Replacements in a minibinder against a Robertkochia DinB family protein

The target was a DinB family protein from Robertkochia.

Target sequence: MRTSLLSLLLFIMLSMNSFAQETILQDAFLEKWQHSAQYLLELAARIPDDSLNYRPTERQMSVQEQLLHIRANMLWLGNTYFNPEGMEVPDSKSVPANKAELLDMLEESFTVVNTLVAQANTAALAEKVEFFAGPKTRLQIMNLLQDHVTHHRGQLIVYLNLMNIEPPRYSGW

Starting minibinder: MTEEERLEKLRKRARELMEMYKAGQFFSEKERAELFEIMQELDEAAPNGFSSEDDEELFALYLDAF

Structure prediction before any mutation:
Amino acid sequence: MRTSLLSLLLFIMLSMNSFAQETILQDAFLEKWQHSAQYLLELAARIPDDSLNYRPTERQMSVQEQLLHIRANMLWLGNTYFNPEGMEVPDSKSVPANKAELLDMLEESFTVVNTLVAQANTAALAEKVEFFAGPKTRLQIMNLLQDHVTHHRGQLIVYLNLMNIEPPRYSGW
Amino acid sequence: MTEEERLEKLRKRARELMEMYKAGQFFSEKERAELFEIMQELDEAAPNGFSSEDDEELFALYLDAF
């Protein structure tokens, strides 16, 4: 029995459509992740260099501690759960010499996490891994990557308002 | 000292800091840095650093508060 040219073309087209939909979760994450990077960097750029140690209360992190914490968390999650090939990642404990270096380090970390998540396919996202809150899928951890940035960005927006600095327009899409 | 003994000492210290925080005490910059380093070491030891309700509460504190 010979496969007709039409049957082969249909199989190819159906396979291409199925393959394209496989990355919809990753594509949505990465678009928002890139906007999140720009949003946080724009926010941080508005804070004067001599205000990096500002904190609303003694119990809360300073501006600089917040930004370094956001960076450290994304490098942890990205490296631990999205780095099966062992790509070298920046040291999560690095200390910047100044604001310009802090922003460069933060931007680099967003780029690293973008690369790590981009290589995960749908099967990897569905896979459960050990996690501090019990077993989670990589998809759940991918959601946590966004959530944690959003959580602390929300606090930093309040910091800006308390310092009488206008926050950037919302761009978390 | 074994790796497991080291990790348990780190967990104990982290819980002391967590109890101070829950009691409303202010953390010094040194204590914040100490907790941050402890939590990163415990996460690097994953999955062996996780799996208890106490560890979940401790990591939630790290993700939220500092």

Every structure and every change in binding described here was computed rather than measured.

The first mutant of the binder carried F26->T + F27->H + E56->W, and computed binding went down. It exchanged two loop phenylalanines for more polar residues and put a large aromatic group in helix 3. Neither it nor the starting design could be placed reliably on the target, so no contacts explained the drop. The starting design remained the parent, the best design so far and the basis for the next mutant.

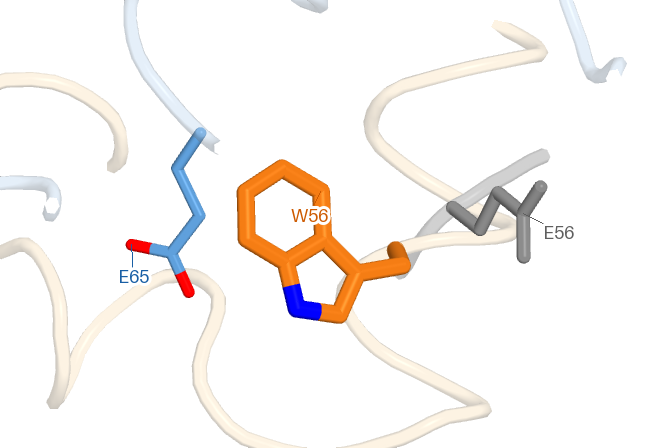
E56->W near target E65, with the old binder laid onto the new pose, the old side chain in gray, the new one in orange and the target in blue. Each close-up shows one of several predicted models, with close polar atoms joined by dashes; some don't hold up in repeat predictions, and the text doesn't count them.

With F36->V + D43->E + F66->L, computed binding also fell. Two aromatic side chains became smaller aliphatic ones, and an acid in helix 2 grew longer. The binder still had no dependable position on the target, and the loss could not be assigned to any one replacement.

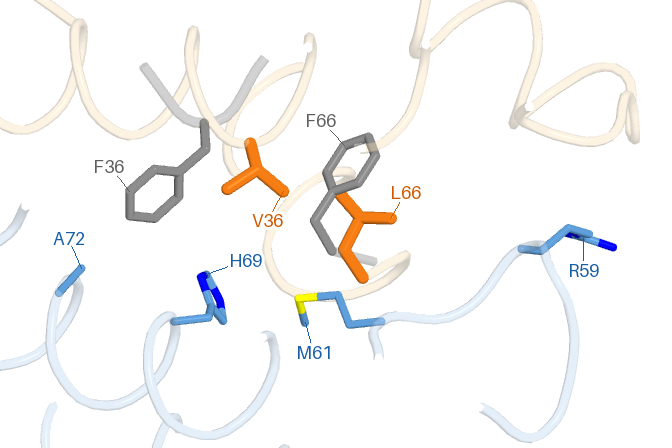
F66->L and F36->V, with target R59, M61, H69 and A72.

F36->L + Q40->N + F50->M lowered computed binding as well. This mutant trimmed two side chains in helix 2 and replaced a phenylalanine in the following loop. Its placement was again too uncertain to offer an explanation, and the parent was kept.

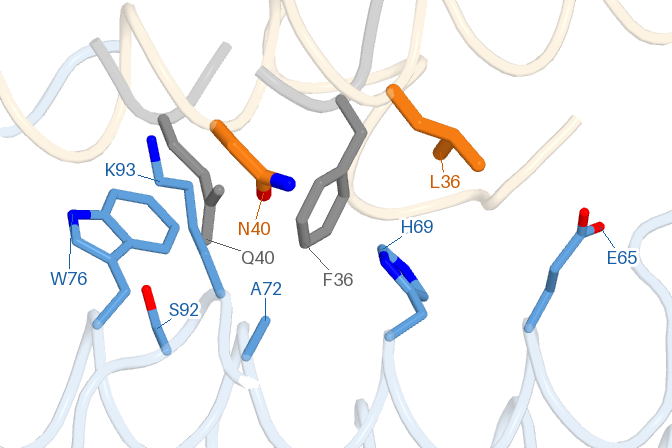
Q40->N and F36->L, with target E65, H69, A72, W76, S92 and K93.

The next mutant combined F26->P + P47->I + F50->E, and computed binding went up. The binder now took a defined position, with its loop residue P26 against target E58 and R59, and I47 in helix 2 against target Y81. Binder E50 made no consistent contact. Isoleucine offers a nonpolar surface to a tyrosine ring and suits a helix better than proline, while proline may have steadied the loop at 26. The separate contributions were unknown, and all three replacements passed into the new parent.

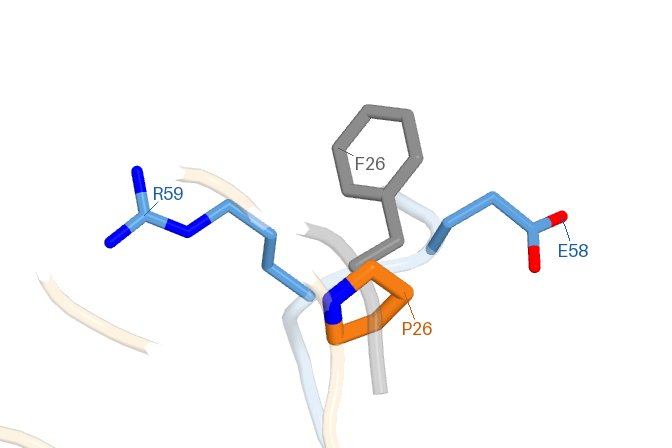
F26->P, with target E58 and R59.

F66->Y, at the binder's C-terminus, left computed binding about the same. Both rings lay against target M61 and H69, although the mutant lacked the parent's hydrogen bond from the backbone at 66 to target Q155. The added hydroxyl apparently offered no net benefit, and F66 stayed.

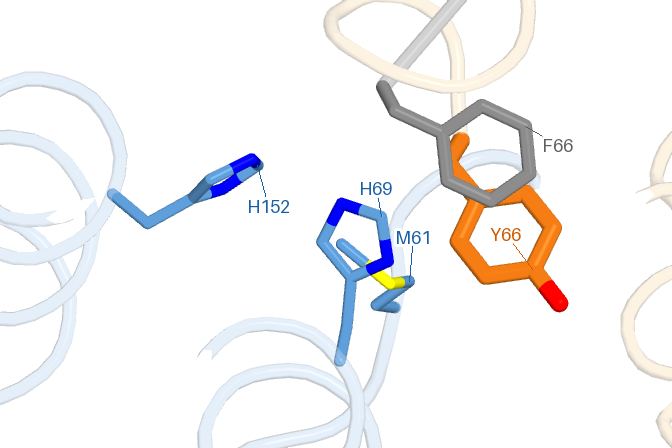
F66->Y, with target M61, H69 and H152.

After D54->H + E56->P, computed binding rose. In the loop before helix 3, binder D54 had lacked a steady partner, whereas H54 hydrogen-bonded to target E130 and rested against E130, F132, G134 and P135. Binder P56 touched target A133, as the glutamate had. Elsewhere, binder R32 gained a hydrogen bond to the backbone of target R59, and binder L42 and A46 met target F132 and E130, respectively. Removing two acids near E130 may have eased repulsion, and proline often fits the start of a helix, but neither replacement was tested alone. Both were carried forward.

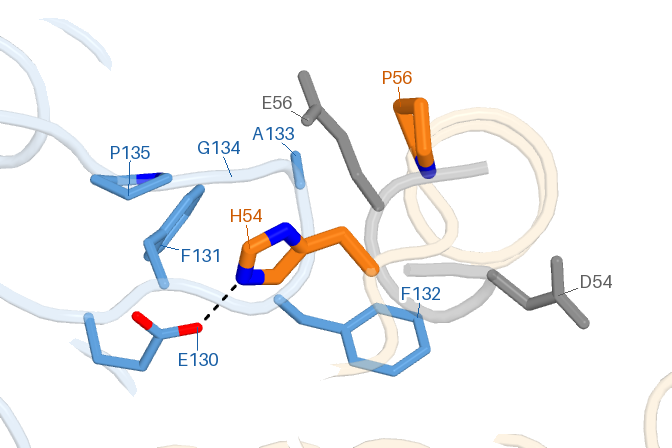
D54->H and E56->P, with the old binder laid onto the new pose beside target E130, F131, F132, A133, G134 and P135.

M39->V in helix 2 raised computed binding and was adopted. Methionine had contacted target F132, while valine touched both F132 and W76. A compact, branched hydrophobic group seemed to fit these aromatic residues better than a long, flexible one. The gain came despite a lost contact between binder E37 and target K93.

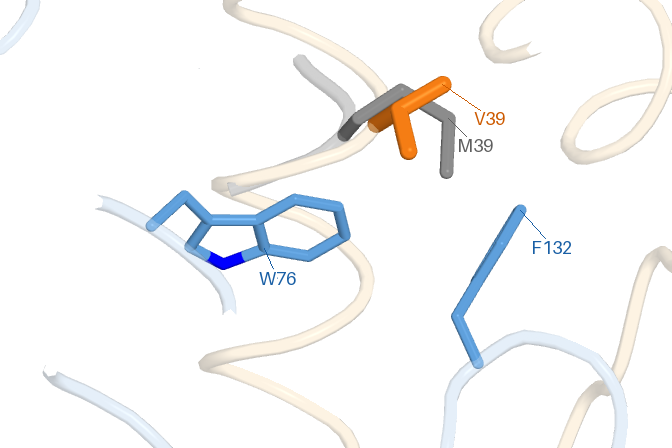
M39->V, with target W76 and F132.

With F66->Q, computed binding went down. In this parent, F66 lay against target R59 and shared a backbone hydrogen bond with target M61. Glutamine instead hydrogen-bonded to target H69, H148 and H152, and through its backbone to Q155. Meanwhile, binder R32 lost its salt bridge to target E65, and binder P26 lost touch with target E58. The new polar bonds probably did not repay the cost of shedding water and giving up an aromatic ring, which fitted the earlier tolerance of tyrosine. F66 was retained.

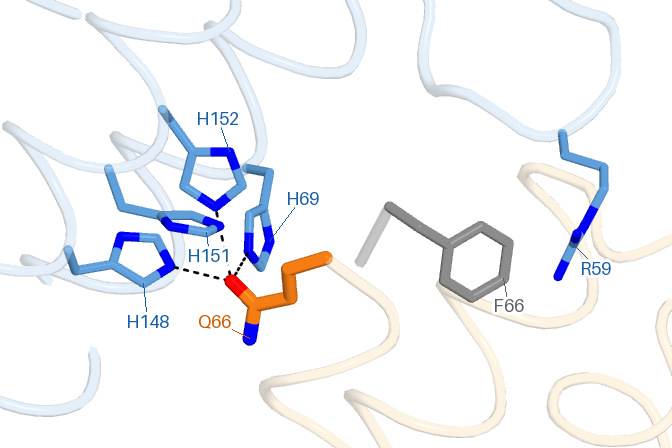
F66->Q, with target R59, H69, H148, H151 and H152.

R32->K in helix 2 made little difference to computed binding. Lysine preserved the salt bridge to target E65 and, like arginine, sat near the positive charge of target R55. It gave up the hydrogen bond to the target R59 backbone and the contact with M61, and binder F66 also lost its hold on those two residues. These interactions appeared dispensable here, but with no gain the parent kept R32.

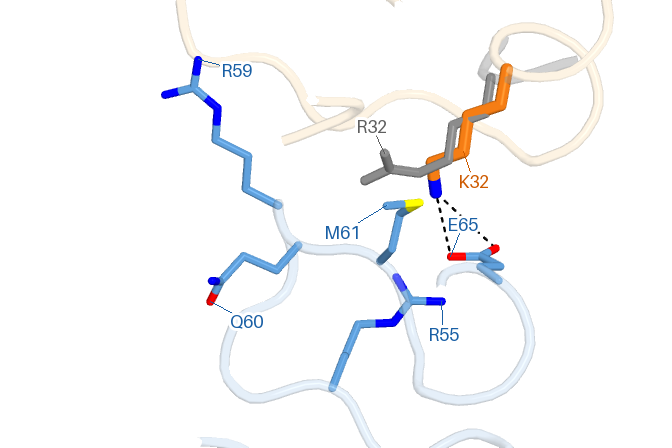
R32->K, with target R55, R59, Q60, M61 and E65.

Farther along helix 2, A46->K left computed binding essentially level. Lysine kept alanine's contact with target E130 and also reached F132, but formed no salt bridge. Binder H54 lost contact with target F132, and binder D64 lost a hydrogen bond to target H151. Gains and losses may have cancelled, and the replacement was not taken up.

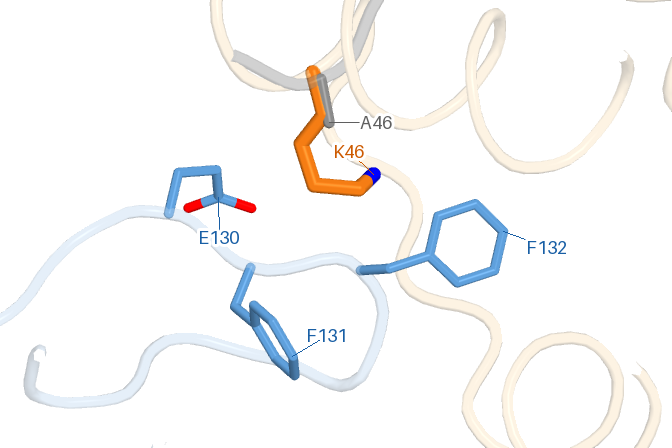
A46->K, with target E130, F131 and F132.

D43->A + P56->R sent computed binding sharply down. From helix 2, D43 had lain against target W76 and F132 while hydrogen-bonding to Y81 and the F132 backbone. Alanine still touched the aromatic residues but could make neither bond. Binder R56 added a hydrogen bond to the backbone of target A133, while binder A46 and H54 lost their respective contact and hydrogen bond with target E130. Losing the aspartate's bonds was a plausible cause, although removing the proline could also have mattered. The parent stood.

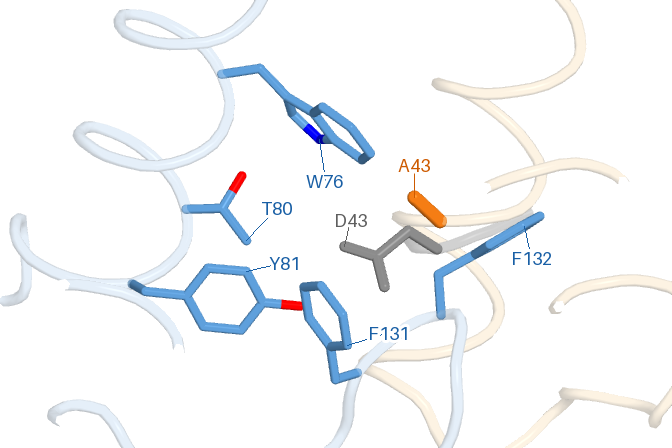
D43->A, with target W76, T80, Y81, F131 and F132.

For Y21->K + F36->K + L58->R, one replacement in each helix, computed binding fell steeply. In the parent, binder Y21 had contacted target R59, binder F36 target H69, and binder L58 target F132. The mutant could no longer be placed reliably and was dropped. Positive charges probably made poor substitutes beside an arginine and these ring side chains, though no single replacement could be blamed.

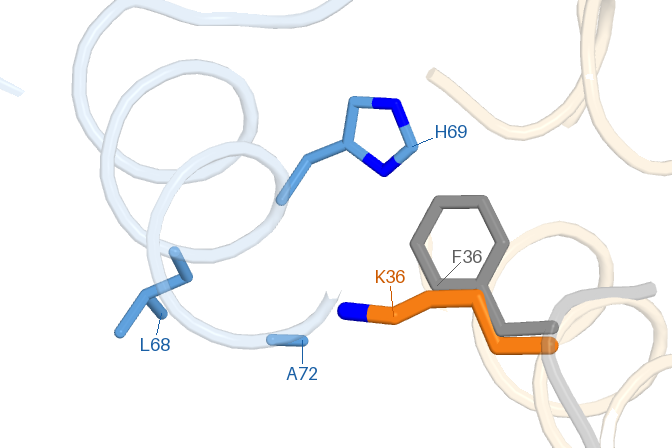
F36->K, with the mutant laid onto the parent's pose beside target L68, H69 and A72.

Q40->D in helix 2 reduced computed binding. Glutamine had rested against target W76, and aspartate formed a hydrogen bond to it instead. A short, charged side chain may have covered the indole ring less well than a longer, neutral one. The bond from binder D64 to target H151 also disappeared, but that had happened with A46->K at no evident cost. Q40 stayed.

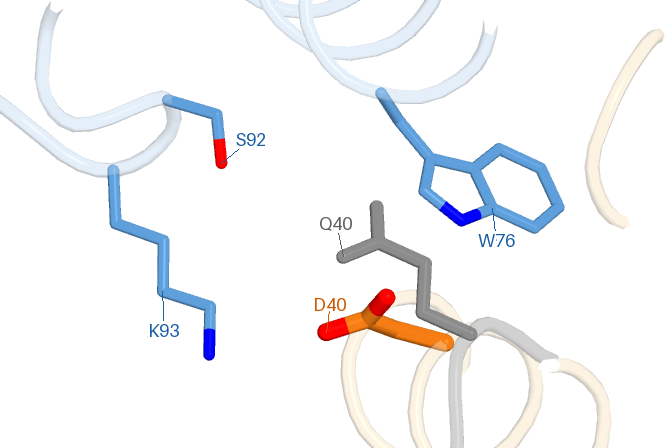
Q40->D, with target W76, S92 and K93.

When P56->T + L58->E were made in helix 3, computed binding dropped a long way. Threonine only grazed target A133, and glutamate did not maintain leucine's contact with target F132. Binder P26 also parted from target E58, and binder A46 and H54 lost interactions with target E130. Both mutants that put a charge at 58 had fared very badly, suggesting a need for a nonpolar side chain there, although each carried other replacements. The parent was unchanged.

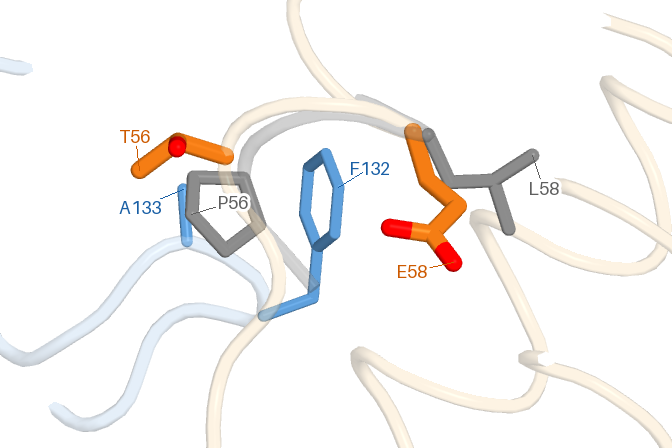
P56->T and L58->E, with target F132 and A133.

The loop replacement P26->N brought computed binding down and was not kept. Asparagine touched target E58 and R59 just as proline had. Binder F66 lost contact with target R59, but R32->K had tolerated that loss, so the contacts did not explain the result. Proline's restraint on the loop may have been what mattered.

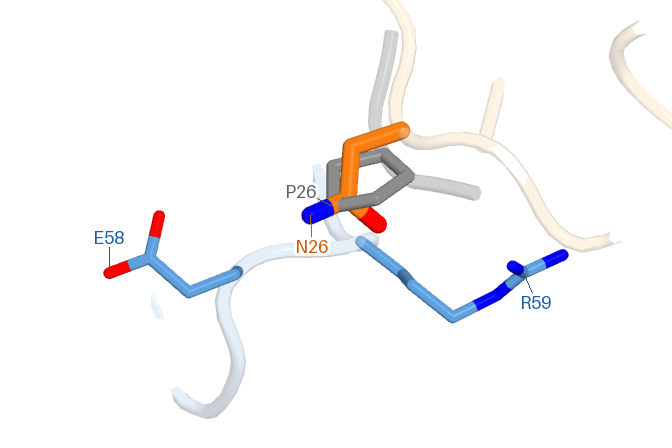
P26->N, with target E58 and R59.

With H54->S, computed binding went up, and the mutant became the parent. Histidine had hydrogen-bonded to target E130 and pressed against the target loop from F132 to P135, which serine only brushed. Binder F66 settled against target M61 and H69, and binder E29 met target E65. The salt bridge from binder R32 to target E65 was lost, as were the contacts of binder Y21 with target R59 and binder L42 with target F132. Histidine's own contacts were evidently unnecessary. A small, neutral residue may have avoided both its bulk and the charge of the original aspartate.

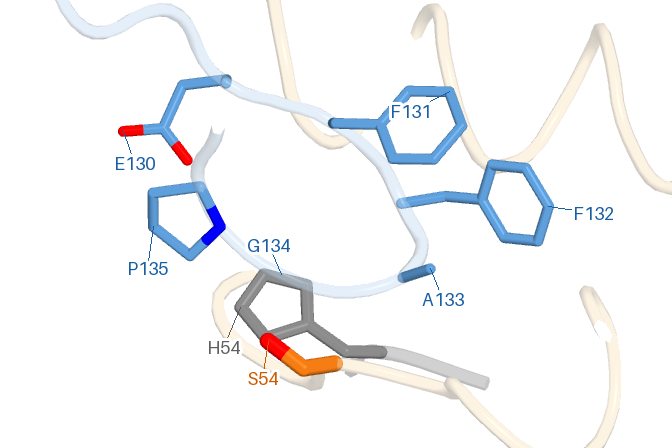
H54->S, with target E130, F131, F132, A133, G134 and P135.

This mutant was the best design overall. It differed from the start by F26->P + M39->V + P47->I + F50->E + D54->S + E56->P, had far higher computed binding, and formed a confidently modelled interface.

Final minibinder: MTEEERLEKLRKRARELMEMYKAGQPFSEKERAELFEIVQELDEAAINGESSESDPELFALYLDAF

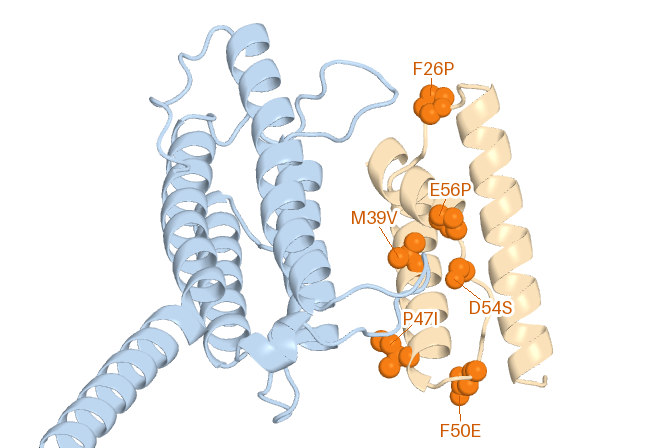
The whole final complex, with the target in pale blue, the binder in pale orange and the side chains that differ from the start as orange spheres.

The predictions favored a binder that covered the target's aromatic surface around W76, Y81, F131 and F132 with mostly uncharged side chains. Single replacements supported a compact valine over methionine at binder position 39 and glutamine over aspartate at 40. Binder F36, I47 and L58 supplied nonpolar contacts, and D43 was the charged exception, bonding to target Y81 and the F132 backbone, though these four were changed only in combinations. Other parts of the final interface went untested: binder F59 lay against target F131, F132, A133 and L144, binder Y62 touched target H69 and W76 and hydrogen-bonded to N73, binder D55 paired backbones with target F132, and binder E37 formed a salt bridge with target K93.

At the edges, the predictions favored proline at binder position 26, a small neutral residue at 54, and an aromatic ring at 66 near target M61 and H69. Either arginine or lysine served at 32, and proline at 56 had support only from combined replacements. The changes to avoid were trading the packing at 40 or 66 for hydrogen bonds and, less certainly, putting charges at 21, 36 or 58 or removing the carboxylate at 43.